# Editing a minibinder against an Alistipes DUF3868 protein

A protein surface that mixes oily and charged groups poses an awkward chemical problem. Covering the oily groups is favorable, but any charge or backbone group covered along with them loses its water and needs a new partner. This site on a DUF3868 domain-containing protein from Alistipes is such a surface, with leucines, aromatic rings and arginines spread over strands and loops.

Target sequence: MGVKCKLGELRGELQRVRLNLAGCKGVDTLHMRINVYAMRGDRIRKNLLAEPVYFSVPASEADKTTTVDLRPYEIFVRGDFLISVENLTHMPAGAKYWIRARLLARTYTRDTSQAPWKMRKAGVGLSVDVLVEPE

Starting 70-residue minibinder: VEFAAGFDSDNAPFRQVNGELRAEVRIDGTIYTLVLVSDDELQLLDEDGNVVRTLTEDSSLEAEVLVQPQ

This is the structural model for those sequences.
């Protein structure tokens, strides 16, 4: 799922993403990835990363805000772009995690990593904070 | 410049249950069922299945959403 970020006429470098996790159960570690896509309107365009940014959250920290420092990856964005955060963890039966979200928010989803992105107006918007340093 | 953002995962929180898209949400420790009614309407159901809230355009309700991978 993705979050649309609007810079208007600005451009800049991604600094960090904060993910507002709200607990997990049945796993020791959440394994996740971030991708960044260019956008035009609501159309998702190319992935701006050569490789996804991977990160892991221990279960003991999965009820707190997780900060992912993006500065090492030198990710440059302009105008509208999509931040995707994806769970890669093998989740056995009964395993769960919660995340803070805004209900009835514009949501971008895909069925698989090769499927096209879809937009829903009446979705569940992930509470993810993105910092960009303008040029 | 800092952005507040919406929810995402490849394992979208909605599951198809009896022909309806449903998710589990937690609000102040209480579990509700979230139903995707249409392109612009969500309903929040209590444990008995009663509609306790309808969310439409301009809603700003925050919740904790259960995310389950495939």
């Amino acid at each position: 799922m993705g979050v649309k970020c609007k810079l208007g006429e600005l451009r800049g470098e991604l600094q960090r993403v904060r993910l507002n996790l709200a607990g997990c159960k049945g796993v020791d570690t959440l394994h996740m990835r971030i991708n960044v896509y260019a956008m035009r309107g609501d159309r998702i365009r190319k992935n701006l990363l050569a490789e996804p940014v991977y990160f892991s959250v221990p279960a003991s920290e999965a009820d707190k805000t997780t900060t992912v420092d993006l500065r090492p990856y030198e990710i440059f964005v302009r105008g509208d772009f999509l931040i995707s955060v994806e769970n890669l963890t093998h989740m056995p039966a009964g395993a769960k995690y919660w995340i803070r979200a805004r209900l009835l928010a514009r949501t971008y989803t895909r069925d698989t990593s090769q499927a096209p992105w879809k937009m829903r107006k009446a979705g569940v918007g992930l509470s993810v904070d993105v910092l960009v340093e303008p040029e | 410049v800092e952005f507040a953002a919406g929810f995402d995962s490849d394992n979208a929180p909605f599951r198809q249950v009896n022909g309806e898209l449903r998710a589990e949400v937690r609000i102040d420790g209480t579990i509700y069922t979230l139903v995707l009614v249409s392109d612009d309407e969500l309903q929040l159901l209590d444990e008995d299945g009663n509609v306790v809230r309808t969310l439409t355009e301009d809603s700003s309700l925050e919740a904790e959403v259960l995310v389950q991978p495939q």

All structures and binding outcomes here are computed, not measured. Each candidate applies one or more edits to the working design, meaning the best one so far. Target residues are always labelled as such, and the rest belong to the binder.

In the starting model, L61, A63, V65 and V67, in and just before the binder's sixth strand, form backbone hydrogen bonds with target L103, A101, I99 and Y97, respectively.

## Around target V124 and L103

If F14M is the only difference from the starting design, does binding stay the same?

Result: No, it is predicted to increase. In its binder loop, F14 only grazes target V124, whereas methionine packs against it, perhaps because a flexible chain fits where a rigid ring cannot. The binder also shifts, bringing L42 against target G123 and letting E62 pack on target R100 and hydrogen-bond to target S127. F14M is carried forward.

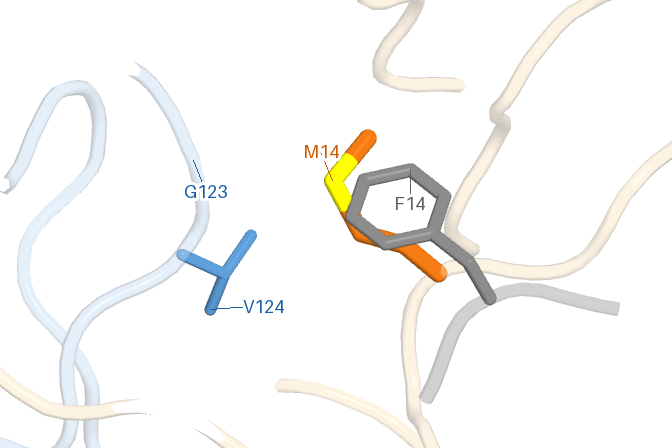
F14M beside target G123 and V124, with the old side chain in gray, the new one in orange and target residues in blue. The close-ups each come from a single predicted structure, whose polar contacts are dashed; the text goes by what most predictions agree on, which may be fewer bonds.

With L61A, would the binder hold the target more firmly?

Result: No, far less firmly, by prediction. Alanine keeps this loop position's backbone hydrogen bond to target L103 but loses the packing against it. The pose shifts, and E62 stops packing against target R100 and R102. New contacts from F7 and L42 apparently cannot compensate, which suggests that the leucine pairing helps seat the binder. L61 stays.

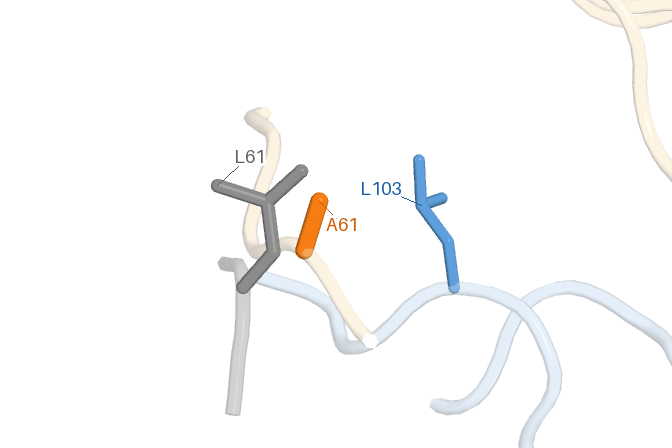
L61A beside target L103.

## The sixth strand and its neighbors

Is A5D+S59A+E62D bad news for binding?

Result: Yes, predicted binding suffers. On the sixth strand, E62 lies against target R100, A101 and R102, with a salt bridge to target R100 and a hydrogen bond to target S127. Aspartate, one carbon shorter, keeps only glancing contacts. Loop positions 5 and 59 make little or no contact either way, so lost reach at 62 is the likeliest cause. The edits are dropped.

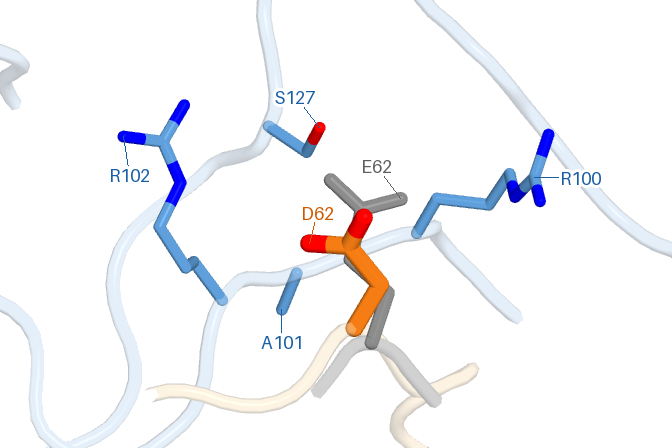
E62D among target R100, A101, R102 and S127.

Is V1A+R26N+E57T worth pursuing?

Result: No, it is predicted to bind far worse. R26, on the second strand, hydrogen-bonds to the backbone of target A22 and rests on target W98, and asparagine may be too short to do both. In the loops, V1 has no lasting contact and E57 only brushes target L104. The candidate cannot be placed reliably on the target, so blaming R26N remains a guess.

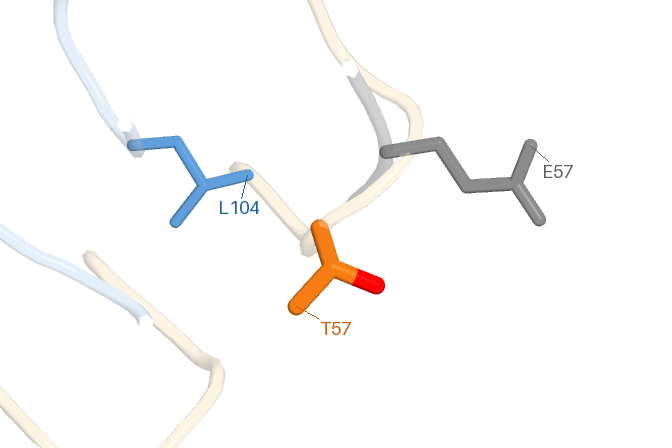
E57T beside target L104.

If V65W+V67M is all that changes, does binding stay the same?

Result: No, it is predicted to fall sharply. These sixth-strand valines pair with the target backbone while packing against target V124 and Y97, respectively. With both enlarged, no trustworthy pose emerges. Extra bulk could disrupt the strand pairing, but this candidate cannot show which edit is responsible.

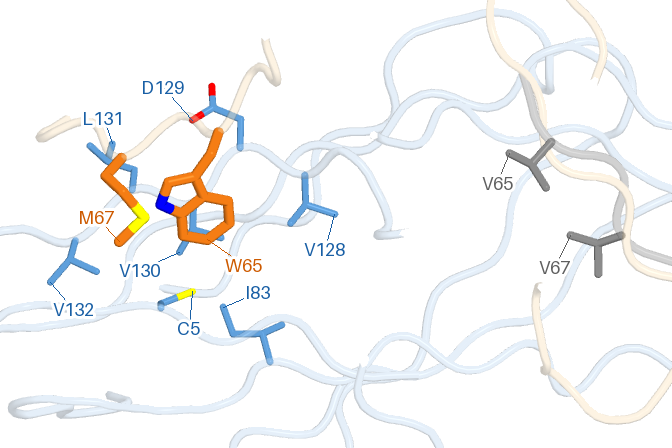
V65W+V67M laid onto the earlier design's pose, with target C5, I83 and V128 through V132.

Would F3Y+A63R give a firmer grip?

Result: No, the modelled grip is weaker. A63 pairs with the backbone of target A101 and tucks against target L103. The candidate docks differently: loop residue Y3 takes over both contacts, which F3 does not make, and R63 merely skims target V128 and D129. A long, charged side chain may not fit alanine's space, though tyrosine could also favor the new pose.

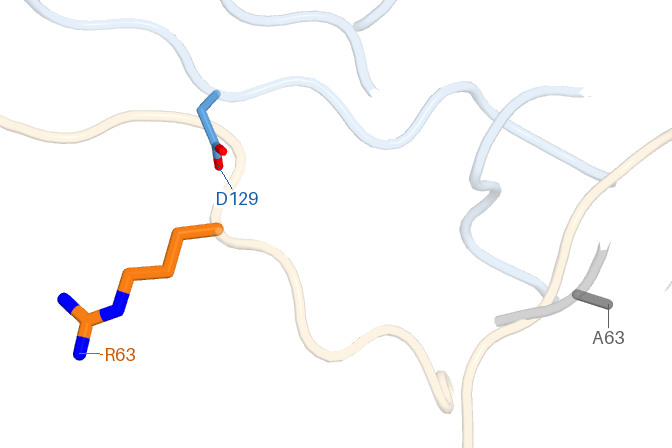
A63R near target D129, with the old binder laid onto the new pose.

Does A4N+V65F spell trouble for binding?

Result: Yes, computed binding drops. F65 keeps the backbone bond to target I99 and extends its packing from target V124 to target A101 and L103, while loop position 4 stays off the interface. However, the binder shifts, separating N11 from target N87 and L42 from target G123. The ring may cost more in overall fit than it gains locally.

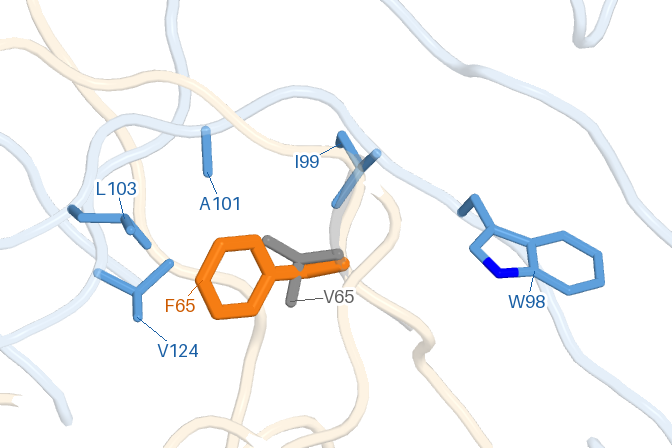
V65F among target W98, I99, A101, L103 and V124.

Is E64D+V67M worth keeping?

Result: Yes, it is predicted to bind better. D64 preserves the packing on target A22 and W98 and adds a salt bridge to target R100. M67 retains the backbone bond and packing with target Y97 and also reaches target M1. Either gain could outweigh N11's lost contact with target N87, and both edits join the working design. Since V67M is tolerated here, tryptophan becomes the main suspect in V65W+V67M.

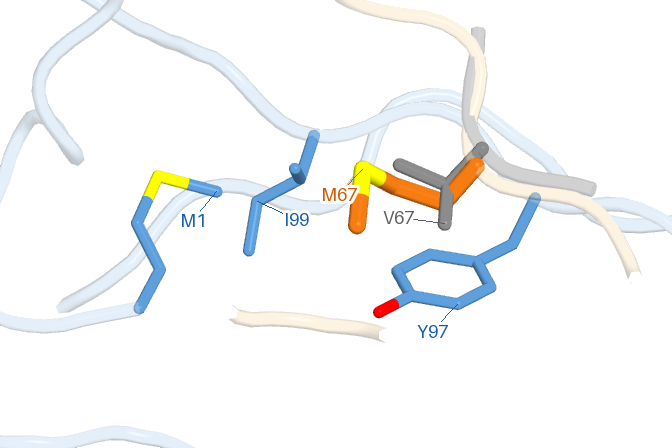
V67M beside target M1, Y97 and I99.

## Target R120 and the wider binding face

If L21E+L36R+S60D is the only change, does binding hold steady?

Result: No, it is predicted to increase. On the second strand, E21 turns a marginal contact with target R120 into a salt bridge. On the third, R36 trades leucine's packing on target A122 for a hydrogen bond to its backbone, and lies against target R120 despite their like charges. Loop residue D60 just reaches target R102, and a shift brings V25 onto target L103. The credit cannot be divided, and all three edits are carried forward.

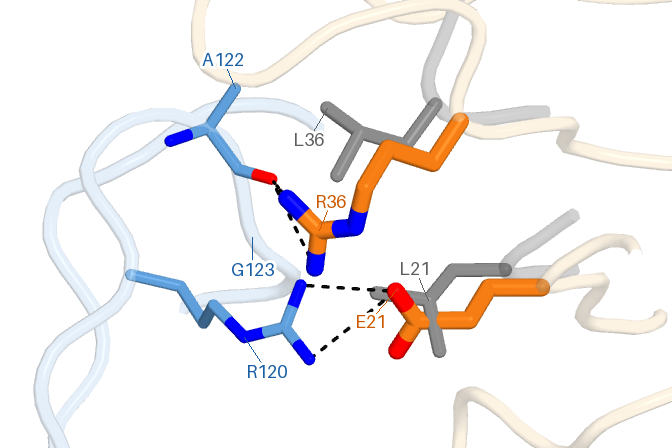
L36R and L21E near target R120, A122 and G123.

With F3I+N11D+R26L+M67R, would the binder hold on more tightly?

Result: No, its predicted hold is far weaker. M67 packs against target M1, Y97 and I99 and joins in the backbone pairing, but R67 does neither, plausibly because charge suits that oily patch poorly. L26 still meets target W98 but loses the hydrogen bond to target A22. In a different pose, I3 engages target A101 and L103, and D11 has no stable partner.

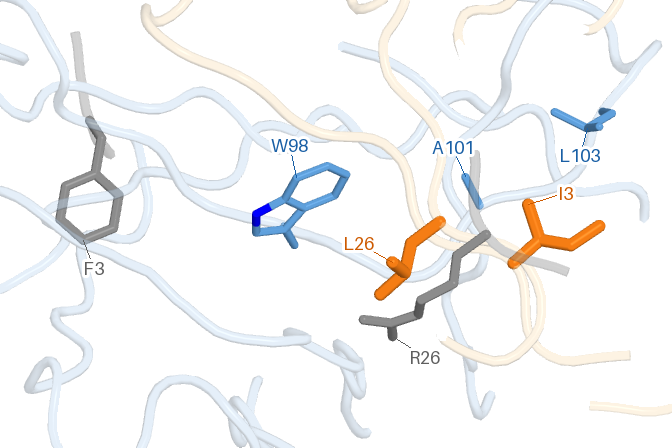
F3I and R26L with target W98, A101 and L103, the old binder laid onto the new pose.

Is A5Y+P13Q+L34Q+L42M bad news?

Result: Yes, predicted binding suffers badly. Loop residue P13 packs against target M1 and V124, and glutamine loses both. On the third strand, Q34 still meets target L103 and adds a hydrogen bond to its backbone. On the fourth, M42 exchanges target L104 and A122 for target G123. Position 5 stays uninvolved, and D64 loses target W98. Eroded nonpolar packing probably outweighs the new bond.

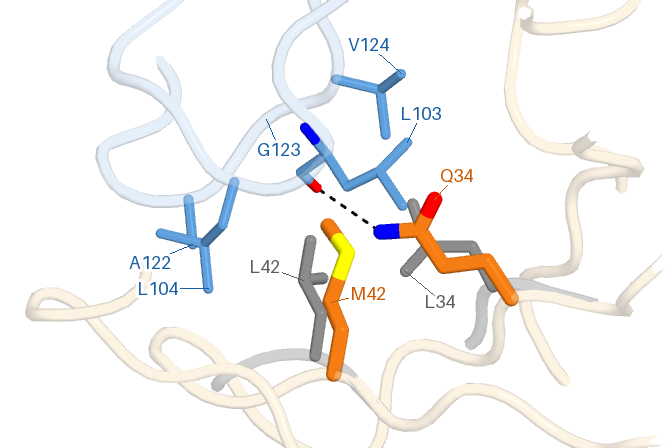
L42M and L34Q among target L103, L104, A122, G123 and V124.

Is E21M worth pursuing?

Result: Not for binding, which is predicted to stay about the same. Methionine gives up the salt bridge to target R120 and finds no replacement. As the pose shifts, E24 gains target W98 and Q68 loses target K96. The bridge appears dispensable, perhaps because pairing exposed charges barely repays stripping their water. The working design keeps E21.

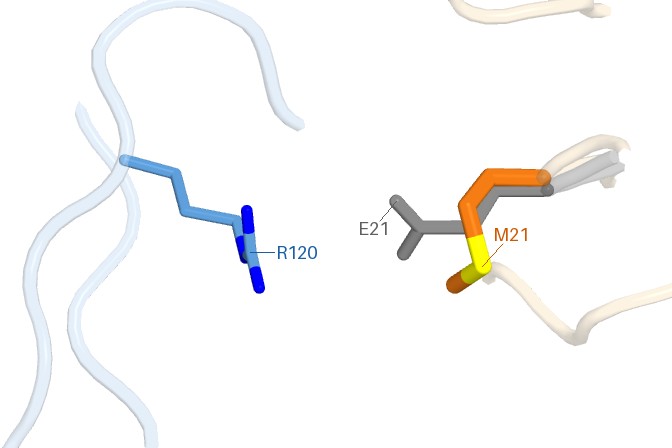
E21M beside target R120.

If T56Y is the only edit, does binding remain the same?

Result: Yes, the prediction is essentially unchanged. Threonine and tyrosine both only brush target L104 from this loop, so the larger ring seems to find nothing useful to cover. S59 gains packing on target L104 without evident benefit, and T56 stays.

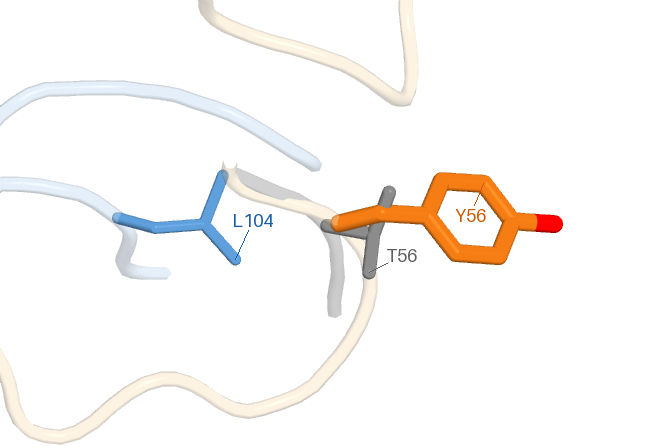
T56Y beside target L104.

## Around target Y97, W98 and T109

Would M14W+R26L+L55V+M67G tighten the hold?

Result: No, it is predicted to loosen greatly. Every edit alters a contact: M14 with target V124, R26 with target A22 and W98, fifth-strand L55 with target L103 and L104, and M67 with target M1, Y97 and I99. Glycine removes a side chain and tends to destabilize strands, but without a reliable pose no single cause can be identified.

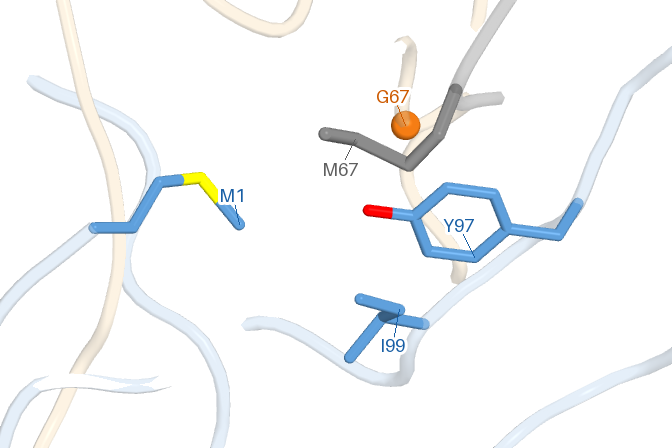
M67G beside target M1, Y97 and I99.

Does N11D+E21F+V65A+M67F hurt binding?

Result: Yes, modelled binding declines. A65 keeps its backbone bond but loses the packing against target A101 and V124, while F67 preserves methionine's contacts. F21 gives up the salt bridge to target R120, though D10 and D11 form their own in a shifted pose. Since E21M is neutral, the gap left at 65 is the more plausible cause.

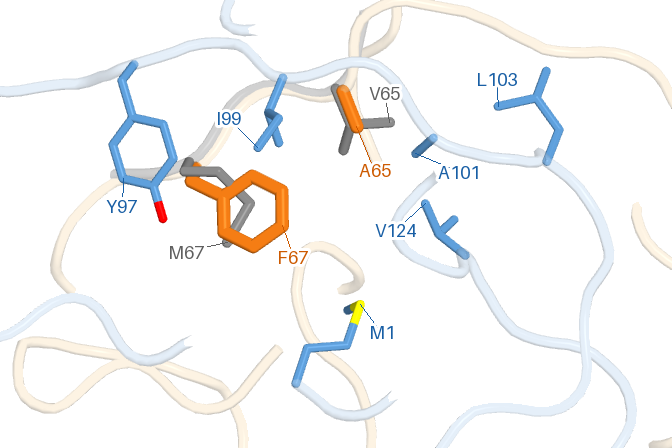
M67F and V65A among target M1, Y97, I99, A101, L103 and V124.

Is A12S+E20T+E24K+E41V worth taking further?

Result: Yes, it is expected to bind better. On the second strand, K24 packs against target W98 where glutamate has no steady contact, and lysine's long chain may suit that ring. Loop residue S12 now grazes target T109, position 20 stays clear, and position 41 still only skims target A122. Elsewhere, F3, I31 and V65 gain packing on target Y54, W98 and I99, respectively, so the benefit may be partly indirect. All four edits are kept.

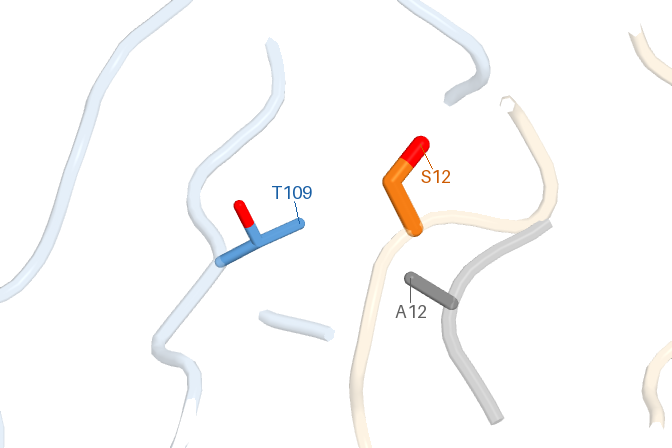
A12S beside target T109.

## The whole interface

The best design carries A12S+F14M+E20T+L21E+E24K+L36R+E41V+S60D+E64D+V67M. Its modelled interface is confident, and it is predicted to bind far better than the start.

Final sequence: VEFAAGFDSDNSPMRQVNGTERAKVRIDGTIYTLVRVSDDVLQLLDEDGNVVRTLTEDSDLEADVLMQPQ

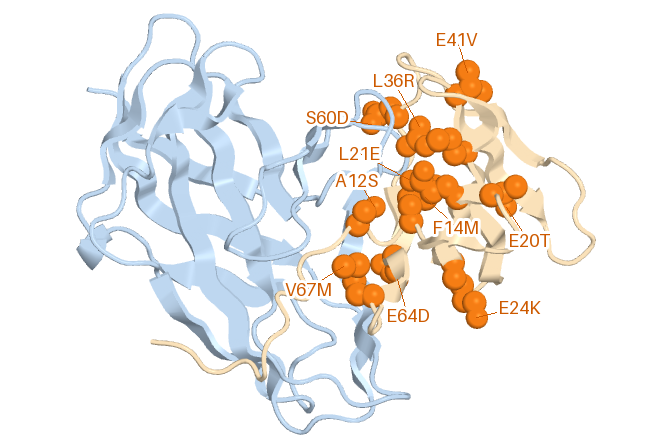
The final complex, with the target in pale blue, the binder in pale orange and side chains that differ from the start as orange spheres.

The predictions favor a binder that pairs its backbone with the target from Y97 to L103 and supports that pairing with well-sized nonpolar side chains. Single edits give the clearest evidence, for leucine at 61 against target L103 and methionine at 14 against target V124. Combined edits suggest a small residue at 63, valine at 65, a nonpolar residue such as methionine at 67, and retaining P13, L34, L42 and L55.

Around that core, the favored design has E62 and D64 beside target R100, D60 bridging to target R102, K24 and R26 on target W98, and R26 and R36 bonding to the target backbone. None of these is tested alone, while the salt bridge from 21 appears optional.

The predictions argue against trimming L61 and, more tentatively, against shortening R26 or E62, putting arginine at 63 or 67, and making 65 either aromatic or as small as alanine.